Side-chain edits to an antibody Fv modelled against Bacillus RemB

A lysine at the end of a helix, ringed by antibody aspartates in the starting model, was the most distinctive residue of this site on RemB, an extracellular matrix regulator from Bacillus. All structures and binding effects described here were predicted by computation, and none was measured.

Target sequence: MYISIGGDQVVKAKDLLAVLDCQTVKNSSSVQEFLGKWPVKPIQIGTDTCKSIVVTANHIYFSPLSSSTLIKRSKRGPLYD

Starting Fv: VH: QVQLVQSGAEVKKPGSSVKVSCKASGGFERYAKFSWVRQAPGQGLEWMGWILPIFGDTNYAQKFQGRVIITADESSNTAYMELNSLKSEDTAVYYCAKPDPNSPNNYDWLTSRVFGIWGQGTMVTVSS VL: DIVLTQTPLSLPVSLGDQASISCRSSQSLVDSDGDNLLHWYLQKPGQSPKLLIYKASNRASGVPDRFSGSGSGTDFTLKISRVEAEDLGVYFCSQDVNFKTATFGAGTKLELK

In silico complex, binder last:
């Protein structure tokens, strides 16, 4: 199952490790330090203000979609086309 | 490669303001801190502050708090530094600087102030 | 605030000499991963600063191997094994260990005797 995370970007639901709210990350130096040490360059989705940070096994994405929106999408079952 | 190209030299009177621009011609990374650093003639480097465009956050050195405003325009790939209430001691070359997105130190994105890329500098002269 | 103290402030050399520049910090520059967040820049006359060394000991791209950085915690050294004419200028250390600020040392001018 694939989840749209903004623009044309999709990720596999099973590869999704975390969805972080950008406002929460903005206020936490320890989370910023952890994410900043990620070994690959993050992927920016469009030019809109970041609402969520999507952490997968391979990449970190800056998404214009809210964390609540992405969490709802991740709960869709196999019958969702 | 990202290159930082700054606006031209300015001559200002005490009490006025200056706004210096810094355009990133090879692309604009919103997850990297853009810093401003100044150098008075014959003096050392002085960090002024940064903007982190992805969050819209800024932080300023205590010395400049209340007088400096750093902004970014993501649609034009340009950062700005505005310094208000100018004094003669504000006469300096003003640099923009950022981490190099193509070096190993870019793994400290969000947090890094390792200045791998510098603008050419903008001379601001404050005189009556 | 973290203060960086560079010594000496002026370092007269002859070409071919070994040069050694010290940067001492008022606080530890070690981050949570054990990295030393101390960096070195060279500013040649009339030019913008250029990154030489990041995280105490890593040479930036294109920097000759005659430049080496060492040290940890609060005491750091930049060494030039054999000074060449293009190495002349002012050397600055900097730190970015906390997430809000950066600071620079006052600089060390490497100049001919």
């Amino acid at each position: 199952m694939y989840i749209s995370i903004g623009g044309d970007q999709v990720v596999k639901a099973k590869d999704l490790l975390a969805v972080l709210d950008c406002q929460t990350v903005k206020n936490s130096s320890s989370v910023q330090e952890f994410l900043g040490k990620w070994p690959v360059k993050p992927i920016q989705i469009g030019t809109d203000t970041c609402k969520s940070i999507v952490v997968t096994a391979n990449h970190i994405y800056f998404s214009p979609l809210s964390s609540s929106t992405l969490i709802k999408r991740s709960k869709r079952g196999p019958l969702y086309d | 490669q990202v290159q930082l190209v700054q606006s031209g030299a300015e001559v200002k009177k005490p009490g006025s303001s200056v706004k210096v621009s810094c355009k990133a011609s090879g692309g604009f990374e919103r997850y990297a801190k853009f810093s401003w650093v100044r150098q008075a003639p014959g003096q050392g480097l002085e960090w002024m502050g940064w903007i982190l465009p992805i969050f819209g956050d800024t932080n300023y050195a205590q010395k400049f708090q209340g007088r400096v405003i750093i902004t970014a325009d993501e649609s034009s790939n340009t950062a700005y530094m505005e310094l208000n209430s100018l004094k003669s001691e504000d006469t300096a070359v003003y640099y923009c600087a950022k981490p190099d997105p193509n070096s190993p130190n870019n793994y400290d994105w969000l947090t890094s102030r390792v200045f791998g890329i510098w603008g050419q500098g903008t001379m601001v002269t404050v005189s009556s | 605030d973290i203060v960086l103290t560079q010594t000496p402030l002026s370092l007269p050399v002859s070409l071919g000499d070994q040069a050694s520049i010290s940067c001492r910090s008022s606080q530890s520059l070690v981050d949570s991963d054990g990295d030393n967040l101390l960096h070195w820049y060279l500013q040649k006359p009339g030019q913008s600063p250029k990154l030489l060394i990041y995280k105490a000991s890593n040479r930036a791209s294109g920097v000759p191997d005659r430049f080496s950085g060492s040290g940890s915690g609060t005491d750091f050294t930049l060494k030039i094994s054999r000074v060449e004419a293009e190495d002349l200028g002012v050397y600055f250390c900097s730190q970015d260990v906390n997430f809000k600020t950066a600071t620079f040392g006052a600089g060390t001018k490497l100049e001919l005797k």

The prefixes H: and L: mark the heavy and light chains, each numbered sequentially, and unprefixed residues belong to the target. The lysine, Lys37, shared its helix with Gln32 and Glu33. The site extended over the following loop, including Lys41 and Pro42, to the strand residues Gln44 and Phe62, and also took in Cys22, Lys26 and Cys50. Each mutant was made from the running best and compared with it.

For the H:R30T mutant, the predicted binding affinity improved. In CDR-H1, H:Arg30 had lain against Gln44 and Thr47, hydrogen bonding through its backbone to Gln44 and also to the backbone of Gly46. Threonine confined itself to Gln44, with packing and a hydrogen bond, while H:Tyr31 lost touch with that residue. A short polar side chain may have served this exposed glutamine with less loss of flexibility than arginine. The edit was carried forward.

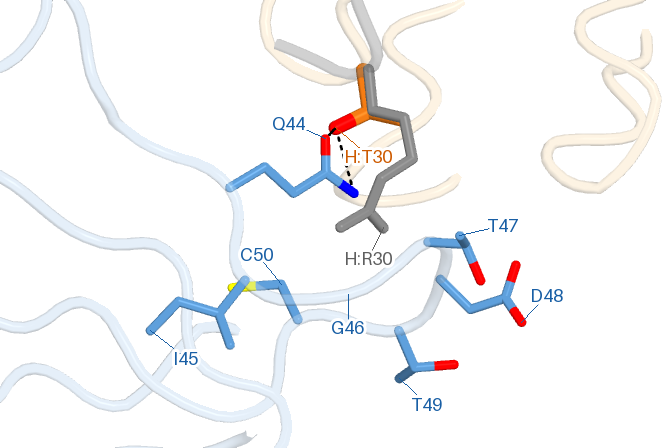
H:R30T beside Gln44, Gly46 and Thr47, with the old side chain in gray, the new one in orange and target residues in blue. Throughout, dashed lines are the polar contacts of just the one model drawn; the discussion ignores those that don't recur across predictions.

The L:D31Q edit boosted modelled affinity for the target. In CDR-L1, a salt bridge to Lys37 became a hydrogen bond, and H:Trp109 gained contact with Val40. Lys37 already had other acidic partners and Glu33 lay close by, so a neutral amide probably eased the crowding of negative charge while still engaging the lysine. This mutant became the running best.

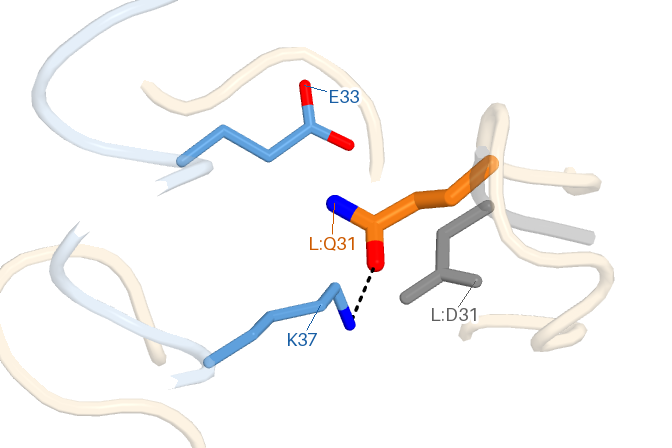
L:D31Q with Glu33 and Lys37.

Per the model, binding after H:I54T and H:D108E moved sharply downward relative to the running best. H:Ile54 in CDR-H2 had rested on Gln44, Cys50 and Phe62, and H:Asp108 in CDR-H3 had touched Gly36 and formed a salt bridge with Lys37. The mutant could not be placed reliably on the target, so no new contacts could be read and neither edit could be singled out. Both were discarded.

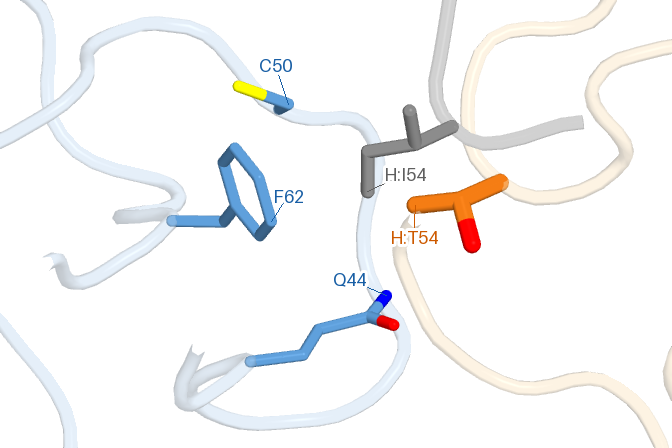
H:I54T near Gln44, Cys50 and Phe62, with the mutant laid onto the earlier design's pose.

For the mutant combining H:Y31R and L:F99W, the computed affinity declined steeply. H:Tyr31 had lain against Lys41, Pro42 and Phe62. Arginine retained Phe62 and hydrogen bonded to the Pro42 backbone, but brought a positive charge close to Lys41. In CDR-L3, tryptophan added a hydrogen bond to Ser29 and gave up the phenylalanine's contact with Glu33. H:Glu29 gained a salt bridge with Lys41, whereas H:Trp109 lost Val40 and its bond to the Trp38 backbone. Repulsion and disturbed packing may together have outweighed the new polar contacts. Neither edit was kept.

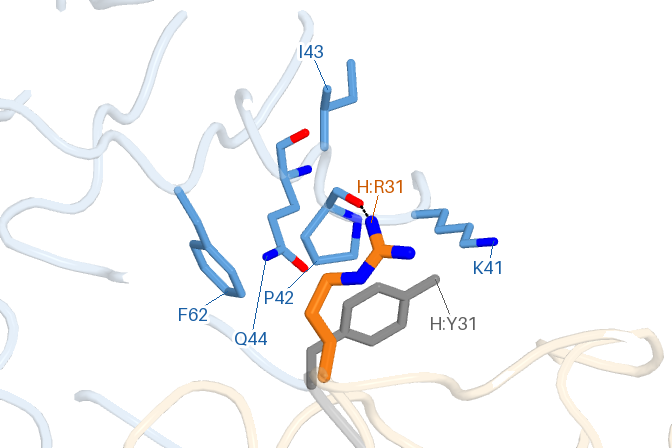
H:Y31R with Lys41, Pro42 and Phe62.

Together, H:A32Q and L:F99H raised the predicted affinity. Neither alanine nor glutamine at H:32 made a lasting contact with the target. L:His99 stayed against Ser29 but no longer touched Glu33 in this model. Elsewhere, H:Asn102 gained a hydrogen bond to Lys41, and H:Asp108 lost contact with Gly36. A smaller, more polar ring may have suited the surface around Ser29, although the contacts did not show which edit mattered. Both were carried forward.

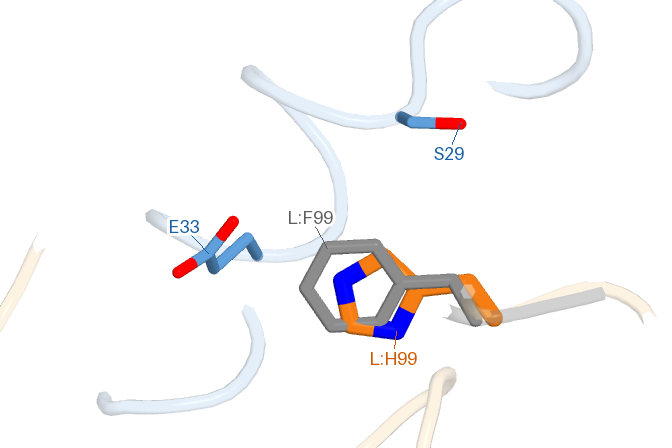
L:F99H with Ser29 and Glu33.

Modelled binding after H:F55L and H:D108Y fell below that of the running best. H:Phe55 had covered Cys22, Val25, Lys26 and Ile53, of which leucine reached only Cys22, although the H:Gly56 backbone gained a hydrogen bond to Lys26. H:Tyr108 touched Lys37 but could not replace the salt bridge. L:Asp35 also lost its salt bridge to Lys37, and the positively charged L:Lys55 was no longer near it. Weaker charge pairing was a plausible cause, though the edits were not separated. The pair was dropped.

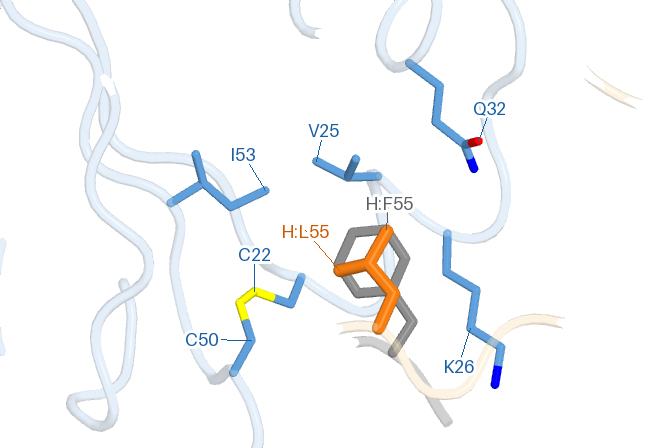
H:F55L with Cys22, Val25, Lys26 and Ile53.

For H:I54T alone, the predicted affinity declined markedly. Threonine kept Cys50 and Phe62 and gained a backbone-to-backbone hydrogen bond with Cys50, but lost Gln44, while H:Phe55 picked up Gln32. Setting a smaller, hydroxyl-bearing side chain against cysteine and phenylalanine probably cost more than the new bond returned. This edit could by itself have accounted for the earlier drop with H:D108E. Isoleucine was retained.

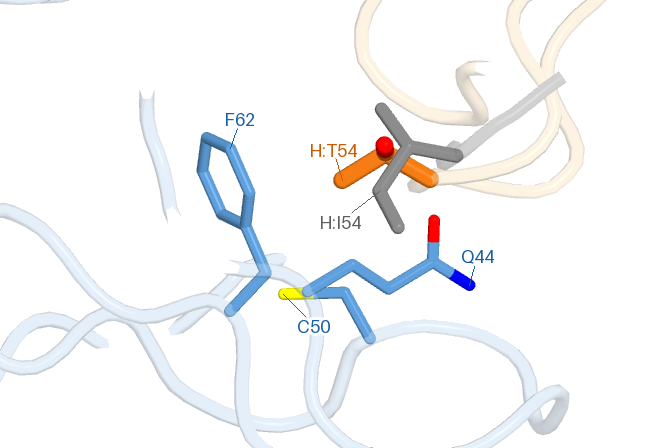
H:I54T with Gln44, Cys50 and Phe62.

The H:W109L edit severely compromised computed affinity. In CDR-H3, the tryptophan had spanned Gly36, Lys41 and Pro42 and hydrogen bonded to the Trp38 backbone. Leucine preserved Pro42 and the packing and backbone bond at Gly36, but lost Lys41 and Trp38. H:Leu110 also came away from Phe62, and a new backbone bond between H:Ile54 and Cys50 did not compensate. The loop appeared to need the indole, which offers both a broad face and a hydrogen-bond donor. The running best was unchanged.

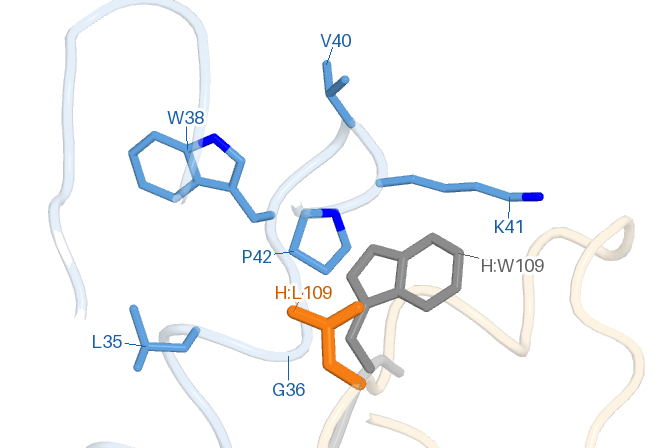
H:W109L with Gly36, Trp38, Lys41 and Pro42.

Per the model, binding after H:L110F and L:Q31D moved far downward. Phenylalanine added Leu35 and Gly36 to the leucine's contacts with Gln32 and Phe62. L:Asp31 restored the salt bridge to Lys37 in place of the glutamine's hydrogen bond and its contact with Glu33. H:Phe55 gained Gln32 and a backbone bond to Lys26, but H:Ile54 lost Gln44. The return to aspartate undid an earlier gain, and the larger ring may have shifted its neighbours, though its own effect was unresolved. Neither edit was adopted.

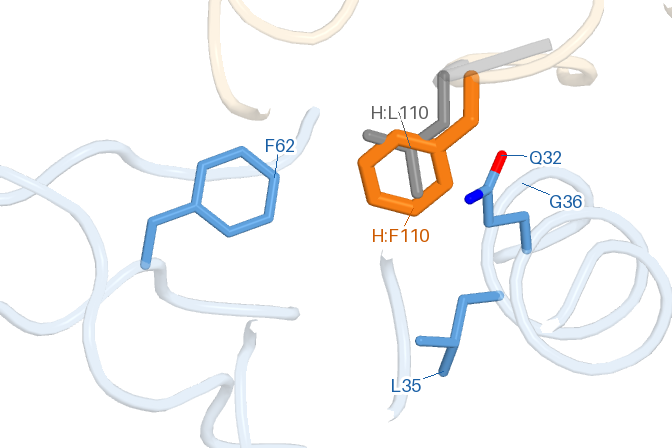
H:L110F with Gln32, Leu35, Gly36 and Phe62.

For the mutant carrying H:P53F and H:F55L, the expected affinity improved. H:Pro53 had made no persistent contact, whereas phenylalanine reached Asp48. H:Leu55 again touched only Cys22, giving up Val25, Lys26 and Ile53. Backbone hydrogen bonds formed between H:Ile54 and Cys50 and between H:Gly56 and Lys26. Removing the proline and moving the aromatic bulk may have let CDR-H2 settle against the target, but neither edit was tested alone. Both entered the running best.

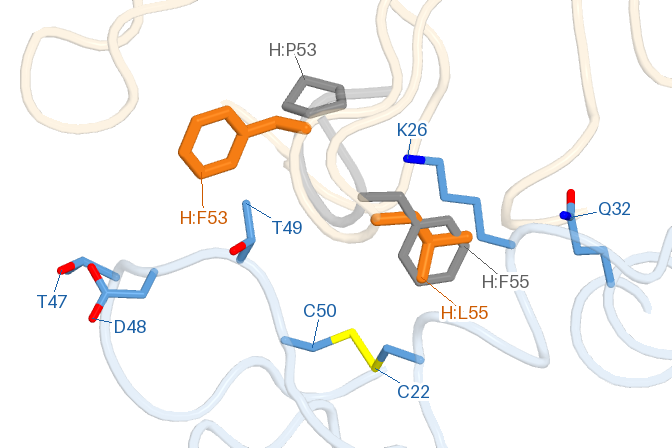
H:F55L and H:P53F with Cys22, Lys26, Asp48 and Cys50.

The reversions H:L55F and L:Q31D together reduced predicted affinity. Phenylalanine spread from Cys22 to Val25, Lys26, Gln32, Cys50, Ile53 and Phe62, but H:Gly56 lost its bond to Lys26 and H:Leu110 lost Leu35. L:Asp31 exchanged the glutamine's hydrogen bonds to Glu33 and Lys37 for a salt bridge with Lys37, and its charge sat close to Glu33. Broader packing was thus not enough, possibly because of that repulsion and the lost backbone bond. Leucine and glutamine stayed.

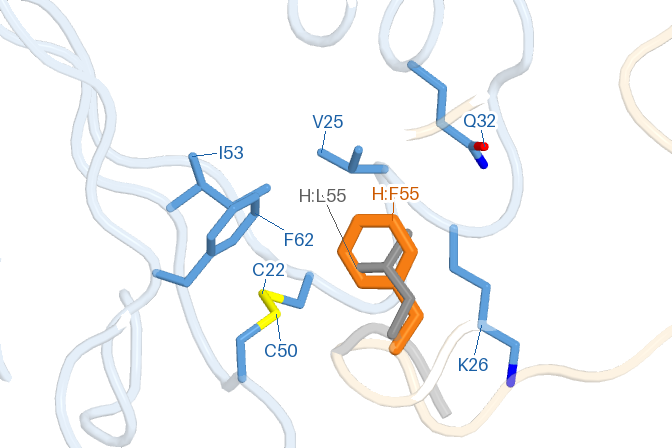
H:L55F with Cys22, Val25, Lys26, Gln32, Cys50, Ile53 and Phe62.

Relative to the running best, modelled binding after H:D108E moved neither up nor down to any clear degree. Glutamate kept the aspartate's packing and salt bridge with Lys37 and also touched Gly36. The flexible lysine apparently accommodated an acid of either length, which further implicated H:I54T in the earlier paired loss. Aspartate was kept.

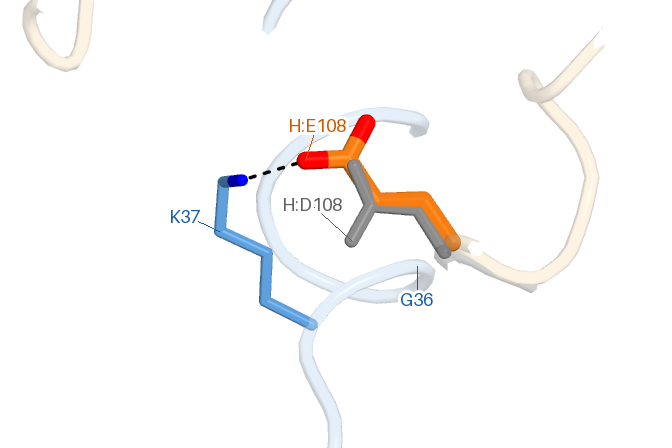
H:D108E with Gly36 and Lys37.

For the H:T30N and H:D108W double mutant, the computed affinity declined sharply. Asparagine reproduced the threonine's hydrogen bond and packing at Gln44. H:Trp108, however, gave up the salt bridge to Lys37 and found no stable contact. H:Tyr107 came against Lys37, L:Lys55 was no longer close to it, and H:Trp109 lost its bond to the Trp38 backbone. Replacing the acid with a bulky ring seemed the likelier cause, although it was not isolated. Both edits were set aside.

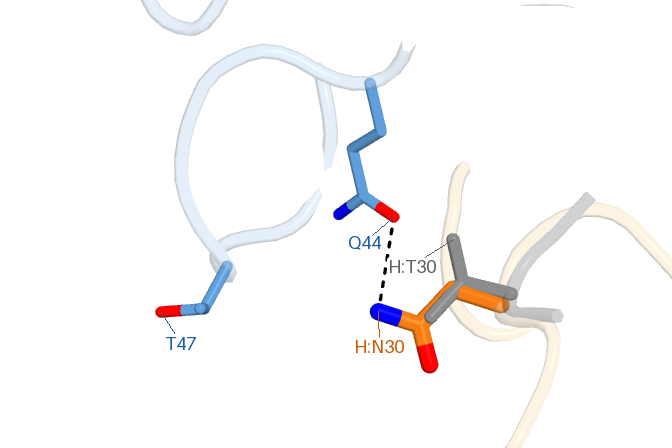
H:T30N with Gln44 and Thr47.

The H:G56Y edit compromised predicted affinity. The CDR-H2 backbone bond to Lys26 survived and the ring added contact with Thr49, so the contacts did not explain the loss. Glycine may have allowed a loop conformation that tyrosine strained, and it remained in the running best.

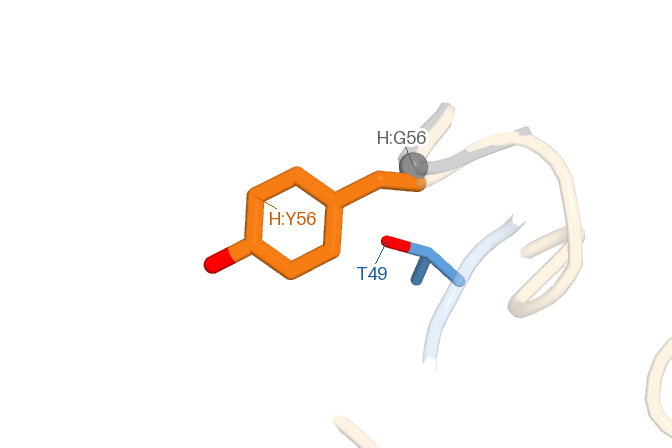
H:G56Y with Thr49.

Per the model, binding after H:I54L moved steeply downward. Leucine still touched Cys50 and Phe62 but lost Gln44 and the backbone bond with Cys50. H:Leu55 gained Lys26, while H:Leu110 lost Phe62. Since leucine matches isoleucine in size and threonine shares its branching near the backbone, the position seemed to require both isoleucine's shape and its nonpolar bulk. The edit was not kept.

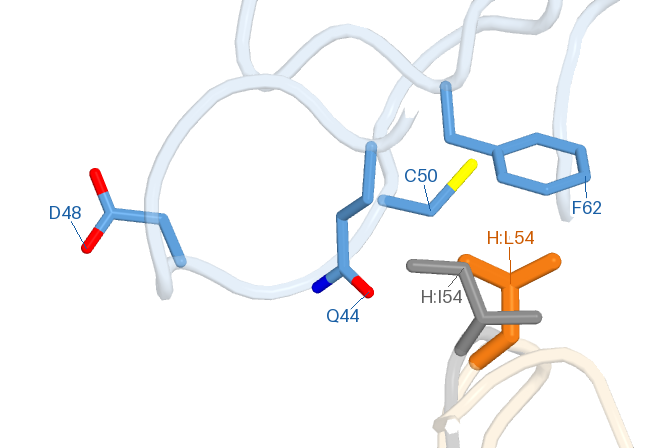
H:I54L with Gln44, Cys50 and Phe62.

For the mutant with H:I54T and H:L110V, the predicted affinity declined greatly. Threonine hydrogen bonded to Gln44 and kept Phe62 and the Cys50 backbone bond, but no longer packed against Gln44 or Cys50. H:Val110 retained Leu35 and fell short of Phe62. Packing also disappeared between H:Thr30 and Gln44 and between the framework residue H:Glu74 and Thr47. Both edits removed nonpolar surface near Phe62, but H:I54T had already been costly alone, leaving the valine's share uncertain. The running best stood.

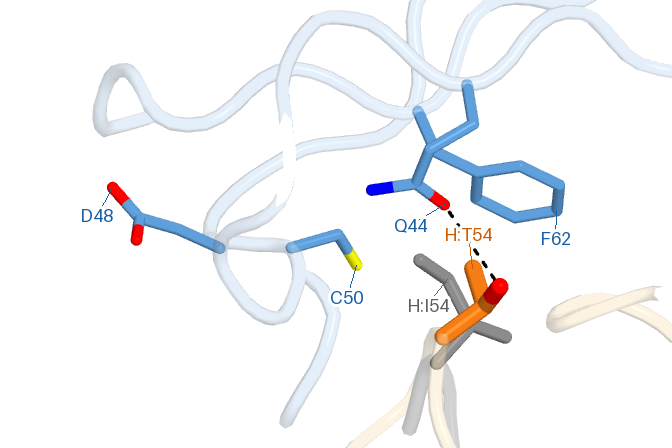
H:I54T with Gln44, Cys50 and Phe62.

The H:T111I and L:S32G edits together lowered modelled affinity. In CDR-H3, isoleucine extended the threonine's contact with Gln32 to Glu33. In CDR-L1, glycine lost the serine's hydrogen bond to Glu33 and only grazed it. The glutamate had traded a polar partner for a nonpolar neighbour, a plausible cost that could not be divided between the edits. Both were discarded.

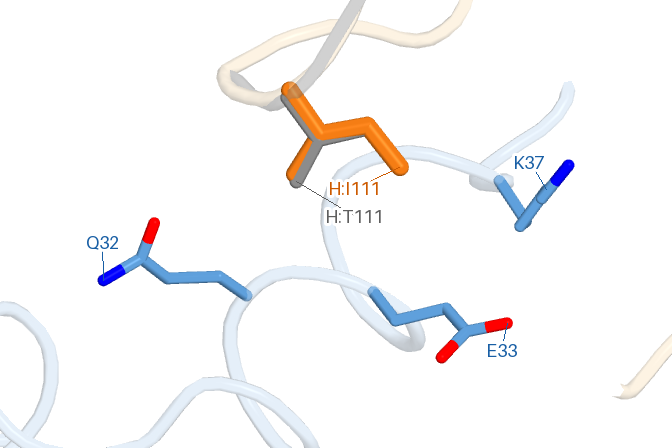
H:T111I with Gln32 and Glu33.

The best design overall carried H:R30T, H:A32Q, H:P53F, H:F55L, L:D31Q and L:F99H. It was predicted to bind far better than the starting Fv, and its interface was modelled with confidence.

Final Fv: VH: QVQLVQSGAEVKKPGSSVKVSCKASGGFETYQKFSWVRQAPGQGLEWMGWILFILGDTNYAQKFQGRVIITADESSNTAYMELNSLKSEDTAVYYCAKPDPNSPNNYDWLTSRVFGIWGQGTMVTVSS VL: DIVLTQTPLSLPVSLGDQASISCRSSQSLVQSDGDNLLHWYLQKPGQSPKLLIYKASNRASGVPDRFSGSGSGTDFTLKISRVEAEDLGVYFCSQDVNHKTATFGAGTKLELK

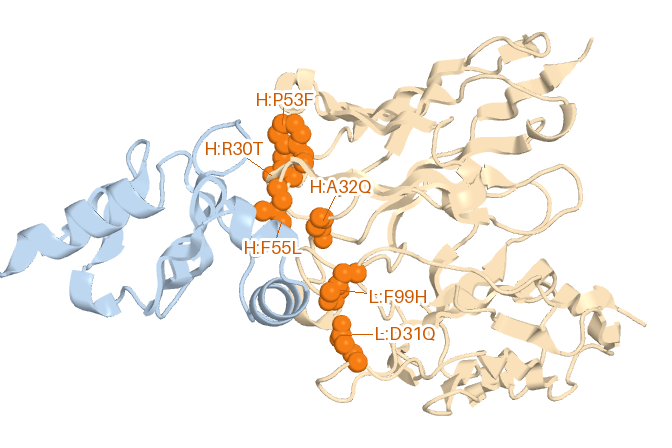
The whole final complex, with the target in pale blue, the binder in pale orange and side chains differing from the start as orange spheres.

The predictions favored a binder built around H:Ile54, fitted against Gln44, Cys50 and Phe62, and H:Trp109, laid along the stretch from Gly36 to Pro42. At Lys37 they favored an acid of either length at H:108, accompanied by L:Asp33 and L:Asp35, with a neutral glutamine at L:31 that could also bond to Glu33. A short polar residue at H:30 suited Gln44, and glycine was preferred at H:56. Support for H:Tyr31, H:Gln32, H:Phe53, H:Leu55, H:Leu110, H:Thr111, L:Ser32 and L:His99 came only from paired edits and was less certain.

The clearest changes to avoid were threonine or leucine at H:54, leucine at H:109 and aspartate at L:31. More tentatively, the predictions disfavored aromatic rings at H:108, positive charge beside Lys41 and removal of hydrogen-bond partners from Glu33. Shape and charge placement appeared to guide predicted binding better than the extent of contact did.